Scientist: The target is a DUF982 domain-containing protein from Mesorhizobium: MRDEQFDVPVTIESERTGRRLSVTRTVQAASLLVDKWPNEKRGPKYRAALKAMMDAMEQRRAVGTARRAFTAAAKEAHVFVREGRR

The starting binder is an antibody Fv: VH: QVQLQQSGAELVRPGTSVKVSCKASGYDFTDSRSQWIKQRPGQGLEWIGVILPAFGFIDYNANFKGKATLTADKSSSIVYMQLSSLTSDDSAVYFCARRYFLDFSPTEYWGQGTTLTVSS VL: DVVMTQTPLSLPVSLGDQASISCSSSQSLLEFFDDDNLHWYLQKPGQSPKLLIYKVSNRASGVPDRFSGSGSGTYFTLKISRVEAEDLGVYFCSQGVVNPQTFGGGTKLEIK

Where does it sit?

Colleague: Its heavy chain (HC) meets target helices around V34, L50 and M54, while its light chain (LC) covers I12 to L21 and K36 to P38. Binder residues always carry HC or LC, numbered sequentially along each chain; bare residues are the target's. All structures and binding changes here are computed, not measured.

Scientist: LC F33 rests against K36, W37 and P38, and LC V97 has a backbone hydrogen bond to K36. True or false: LC F33→E + LC V97→Q weakens binding.

Colleague: True, predicted binding is far weaker, with no reliable pose. Putting a charge where a ring packs may be costly.

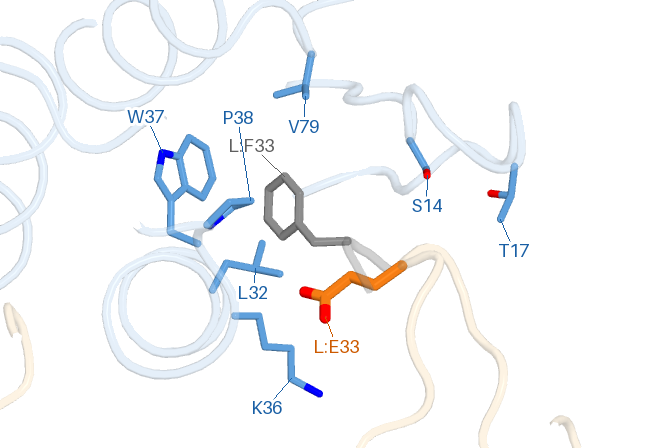
LC F33→E, old side chain gray and new orange, with target residues including K36, W37 and P38 in blue. The close-ups each come from a single predicted structure, whose polar contacts are dashed; the text follows the consensus of the predictions, so the two can differ.

Scientist: HC F55 lies against R47 and L50. Does HC F55→I + LC F33→Q leave affinity intact?

Colleague: Yes, predicted affinity is about the same, but the pose changes: HC I55 meets A30 and LC Q33 meets R85. That says little about tolerance in the original pose. The start remains our reference, the best design so far.

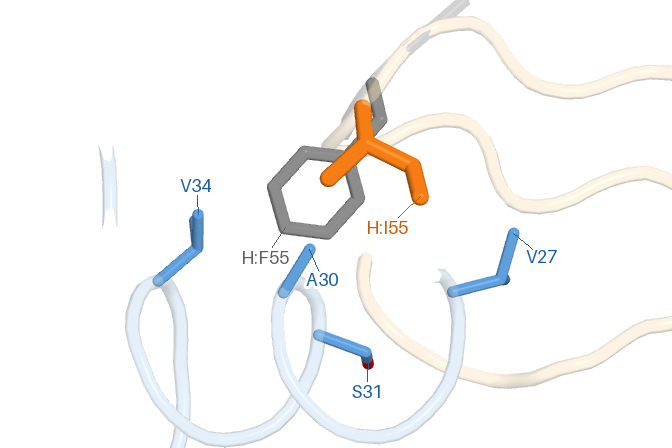
HC F55→I near A30 and V34, with the old binder overlaid on the new pose.

Scientist: HC L102 grazes N39, LC E31 salt-bridges K36, and LC F32 lies across I12, S14 and L21. Categorise HC L102→Y + LC E31→S + LC F32→K: enhancing, reducing or neutral.

Colleague: Strongly affinity-reducing in the prediction, with no dependable placement. Losing a salt bridge and nonpolar packing together could explain it.

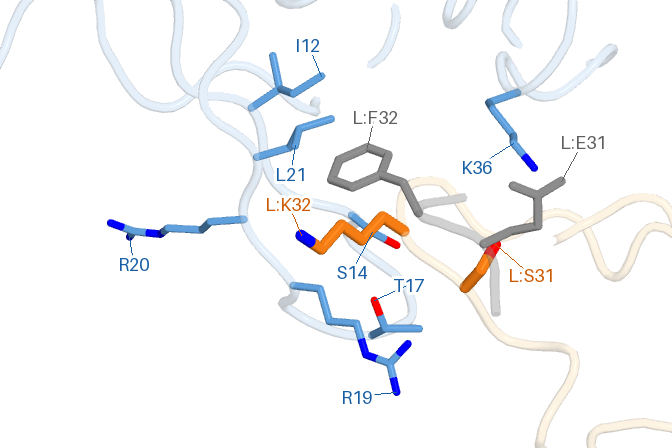
LC F32→K + LC E31→S near I12, L21 and K36.

Scientist: LC N99 only brushes D35. Does HC F55→Y + LC E31→D + LC N99→R improve binding, or is it a liability?

Colleague: It improves predicted binding and becomes the reference. HC Y55 adds K51 to its packing, LC D31 gives up the K36 salt bridge but gains a backbone bond to R19, and LC R99 salt-bridges D35 and hydrogen-bonds S31. Arginine's reach and charge plausibly help, though no edit is isolated.

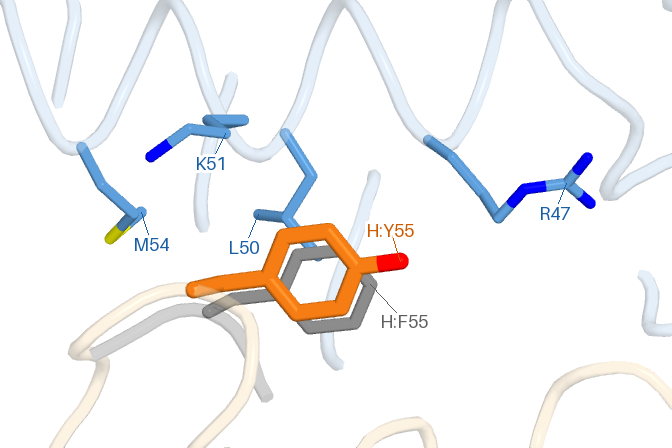
HC F55→Y beside R47, L50 and K51.

Scientist: HC D31 now skims R47, and HC S105 skims N39. True or false: HC D31→E + HC Y55→R + HC S105→Q binds less well than the reference.

Colleague: True, far less well as modelled, and no clear pose emerges. Arginine may be repelled by R47 and K51.

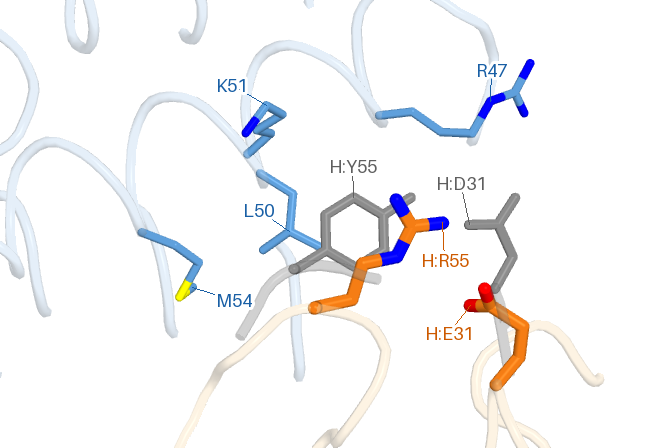
HC Y55→R + HC D31→E near R47 and K51.

Scientist: HC D103 has a backbone bond to N39. Does affinity survive HC Y55→E + HC D103→Q + LC F32→I?

Colleague: No, computed affinity drops steeply, leaving the pose uncertain. Glutamate complements the nearby positive charges, but perhaps covers L50 poorly.

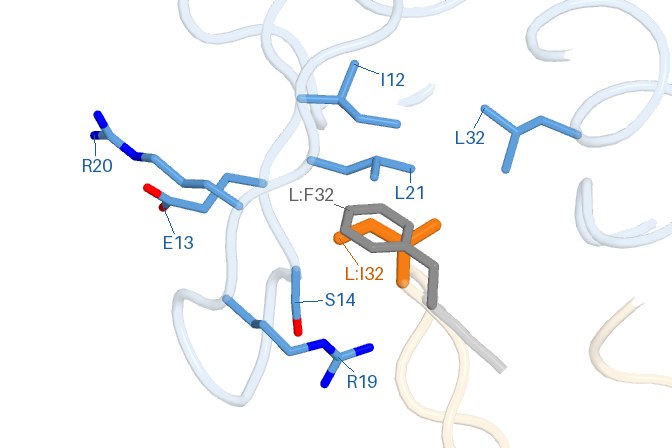
LC F32→I beside I12, S14 and L21.

Scientist: How would you categorise HC Y55→G + LC F33→L, replacing the rings against L50 and W37?

Colleague: Sharply affinity-reducing, by prediction, with no trustworthy pose. Glycine has no side chain and leucine is smaller than phenylalanine, so both patches probably lose packing.

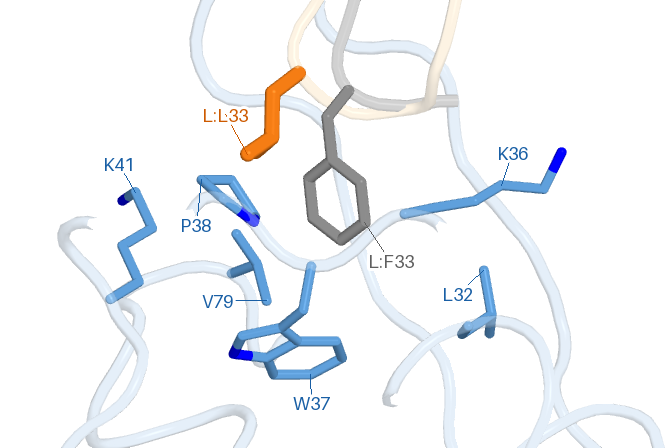
LC F33→L near K36, W37 and P38, overlaid on the earlier design's pose.

Scientist: HC F57 contacts M1, V34 and M54. Is HC F57→Y + HC D103→V + LC F32→V an improvement or a liability?

Colleague: A large predicted liability. With three loops altered and no convincing pose, the cause is unclear.

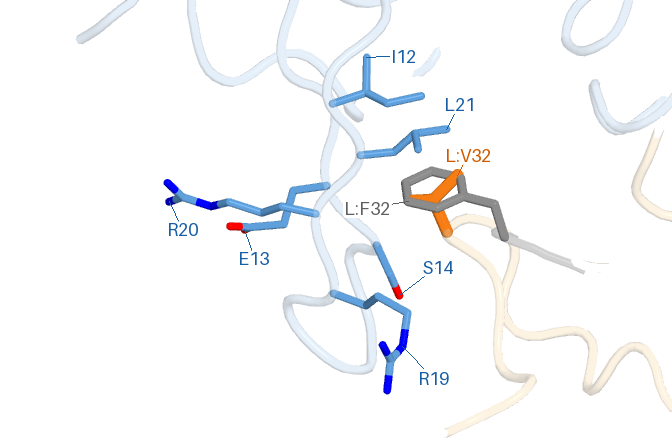
LC F32→V beside I12, E13 and S14.

Scientist: HC F101 presses against R42 and Y46, with a backbone bond to R42. True or false: HC Y55→R + HC F101→S weakens binding.

Colleague: True, expected binding is much weaker, and the pose is unresolved. Two polar replacements likely strip away aromatic packing.

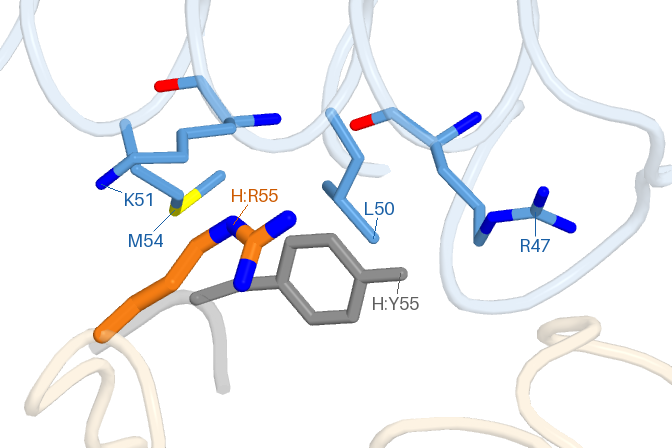
HC Y55→R near R47, L50 and K51, overlaid on the earlier design's pose.

Scientist: HC P106 has no consistent target partner. Does HC D31→L + HC P106→L + LC F33→W preserve affinity?

Colleague: No, predicted affinity falls heavily, without a credible pose. Tryptophan might crowd the site by W37, or removing proline might reshape its loop.

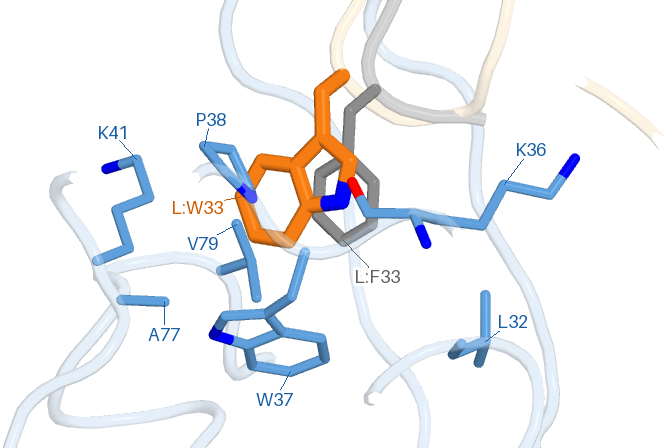
LC F33→W among K36, W37, P38 and V79.

Scientist: HC I58 brushes M1, while HC L102 now rests on R42, Y46 and R47. Categorise HC I58→T + HC L102→F + LC F33→L.

Colleague: Affinity-reducing, as computed. Neither new HC residue holds a contact, and LC L33 keeps K36 and W37 but trades P38 for V79. Hydrogen bonds to R42, R19 and S14 also disappear, suggesting a generally looser fit.

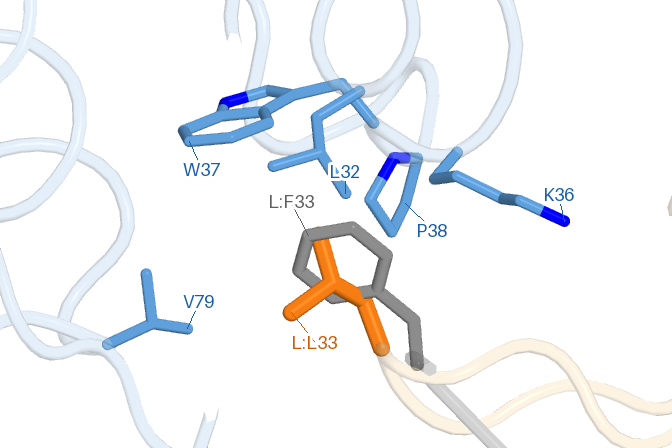
LC F33→L beside K36, W37 and V79.

Scientist: HC F101→L + LC R99→N changes the partners of Y46 and D35. Improvement or liability?

Colleague: A severe predicted liability. HC L101 keeps its backbone bond but loses the packing, and LC N99 offers D35 only a hydrogen bond. The missing ring, the missing charge or both could be responsible.

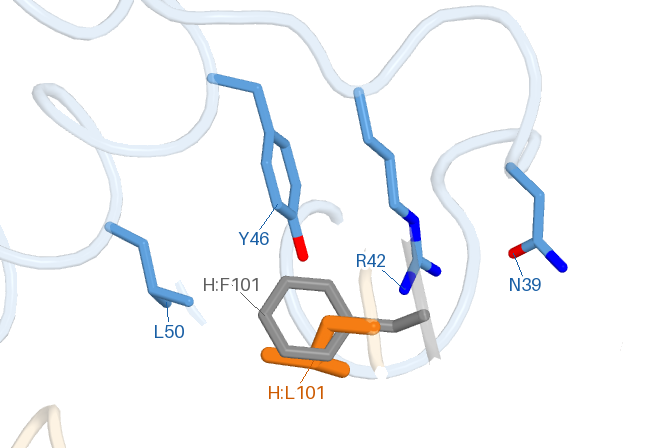
HC F101→L near R42, Y46 and L50.

Scientist: LC D31 touches K36 and bonds to R19. True or false: HC Y55→R + LC D31→E + LC F32→S falls short of the reference.

Colleague: True, far short in predicted binding, with no settled pose. Arginine again faces a positive patch, though serine may also sacrifice packing against I12.

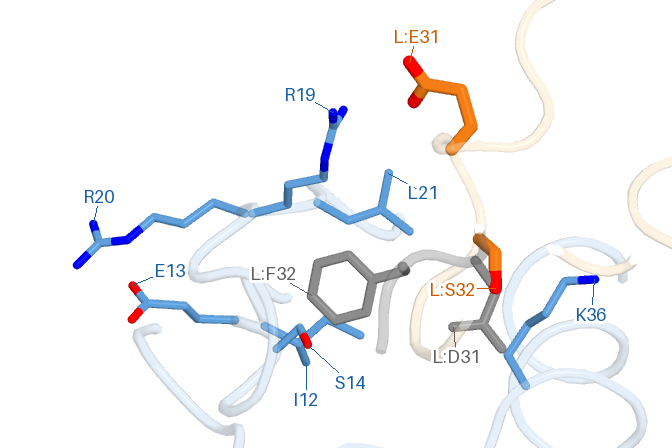
LC F32→S + LC D31→E near I12, R19 and K36.

Scientist: LC D35 now grazes R16. Is affinity intact after HC F57→Y + LC D35→Y + LC V97→E?

Colleague: Predicted affinity actually increases, making this candidate the reference. HC Y57 keeps the same partners. LC Y35 lies against P38 and hydrogen-bonds E40, while LC E97 adds a K36 salt bridge to its backbone bond. These additions seem to outweigh hydrogen bonds lost elsewhere.

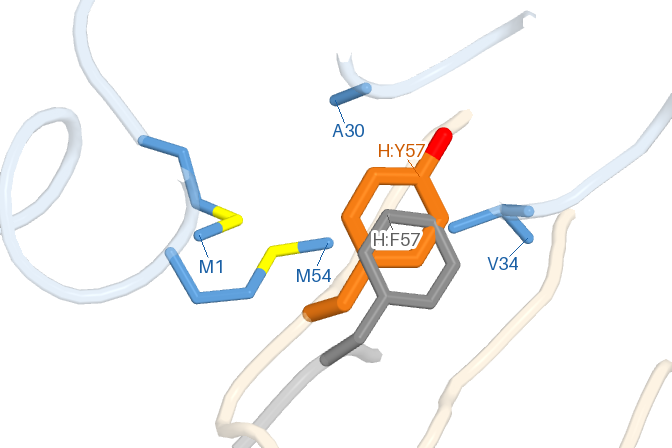
HC F57→Y beside M1, V34 and M54.

Scientist: HC R33 salt-bridges D35, HC L102 touches R47, and LC L30 touches R19. Categorise HC R33→K + HC L102→D + LC L30→W.

Colleague: Strongly reducing for modelled affinity. HC K33 keeps the bridge and LC W30 adds T17, but HC D102 has no stable contact. Neighbouring HC F101 loses V34, L50 and its R42 bond, so that loop may be displaced.

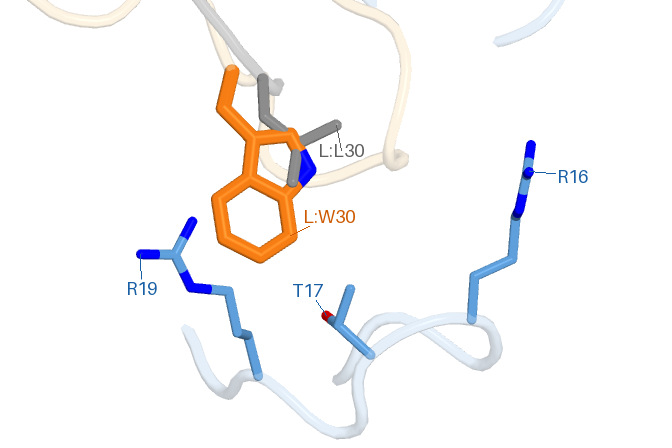
LC L30→W near R16, T17 and R19.

Scientist: HC F104 leans on N39, and LC F32 on I12, E13, S14, L21 and V79. Does HC F104→K + LC F32→V help or hinder?

Colleague: It helps predicted binding and becomes the reference. HC K104 only skims N39. LC V32 keeps I12 and E13 and bonds backbone to backbone with S14, while LC D34 regains a bond to S14. The smaller residue may let the loop settle. Valine also appears in a much poorer candidate, so its companion edits evidently matter.

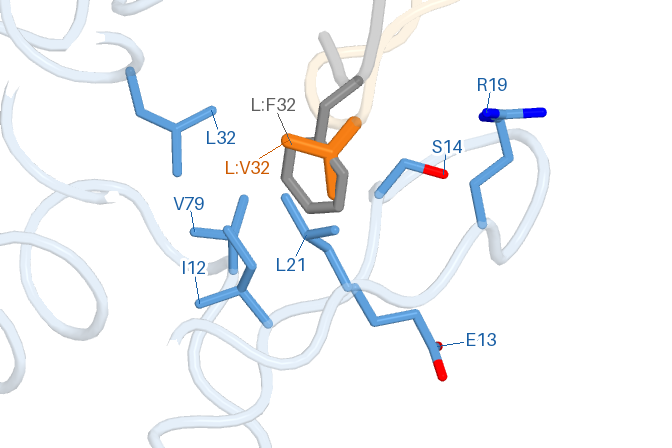
LC F32→V beside I12, E13 and S14.

Scientist: LC L30 contacts T17 and R19, LC D31 touches K36, and LC D34 hydrogen-bonds along S14 to T17. True or false: LC L30→I + LC D31→E + LC D34→N weakens binding.

Colleague: True, predicted binding is far weaker. All three replacements make only glancing contact. Neutral asparagine probably cannot match a carboxylate at accepting hydrogen bonds from that target loop.

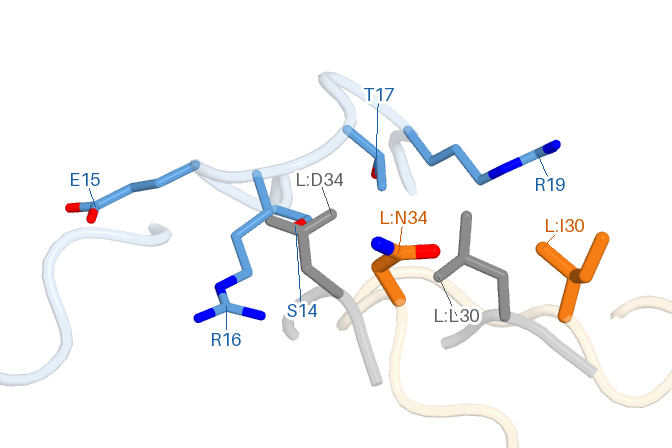
LC D34→N + LC L30→I near S14, R16, T17 and R19.

Scientist: Which design is best overall?

Colleague: The one carrying HC F55→Y + HC F57→Y + HC F104→K + LC E31→D + LC F32→V + LC D35→Y + LC V97→E + LC N99→R. It has a confident modelled interface and is predicted to bind far better than the start: VH: QVQLQQSGAELVRPGTSVKVSCKASGYDFTDSRSQWIKQRPGQGLEWIGVILPAYGYIDYNANFKGKATLTADKSSSIVYMQLSSLTSDDSAVYFCARRYFLDKSPTEYWGQGTTLTVSS VL: DVVMTQTPLSLPVSLGDQASISCSSSQSLLDVFDYDNLHWYLQKPGQSPKLLIYKVSNRASGVPDRFSGSGSGTYFTLKISRVEAEDLGVYFCSQGEVRPQTFGGGTKLEIK

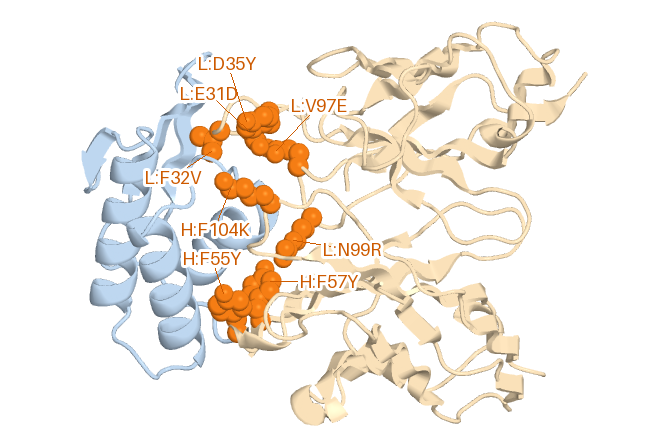
The final complex, target pale blue and binder pale orange, with side chains that differ from the start as orange spheres.

Scientist: What does this target want from a binder?

Colleague: The predictions favor aromatic rings at HC 55, HC 57 and HC 101 over V34, L50 and M54, with LC F33 and LC Y35 around P38. They favor matched charges, with HC R33 and LC R99 facing D35 and LC E97 facing K36. Along I12 to T17, they favor compact LC V32 and hydrogen-bonding LC D34.

Because the edits come in groups, blame for any one is tentative. Still, the predictions argue against charge or glycine at HC 55, shrinking HC F101, replacing LC F33, and assuming that conservative swaps around LC D34 are harmless.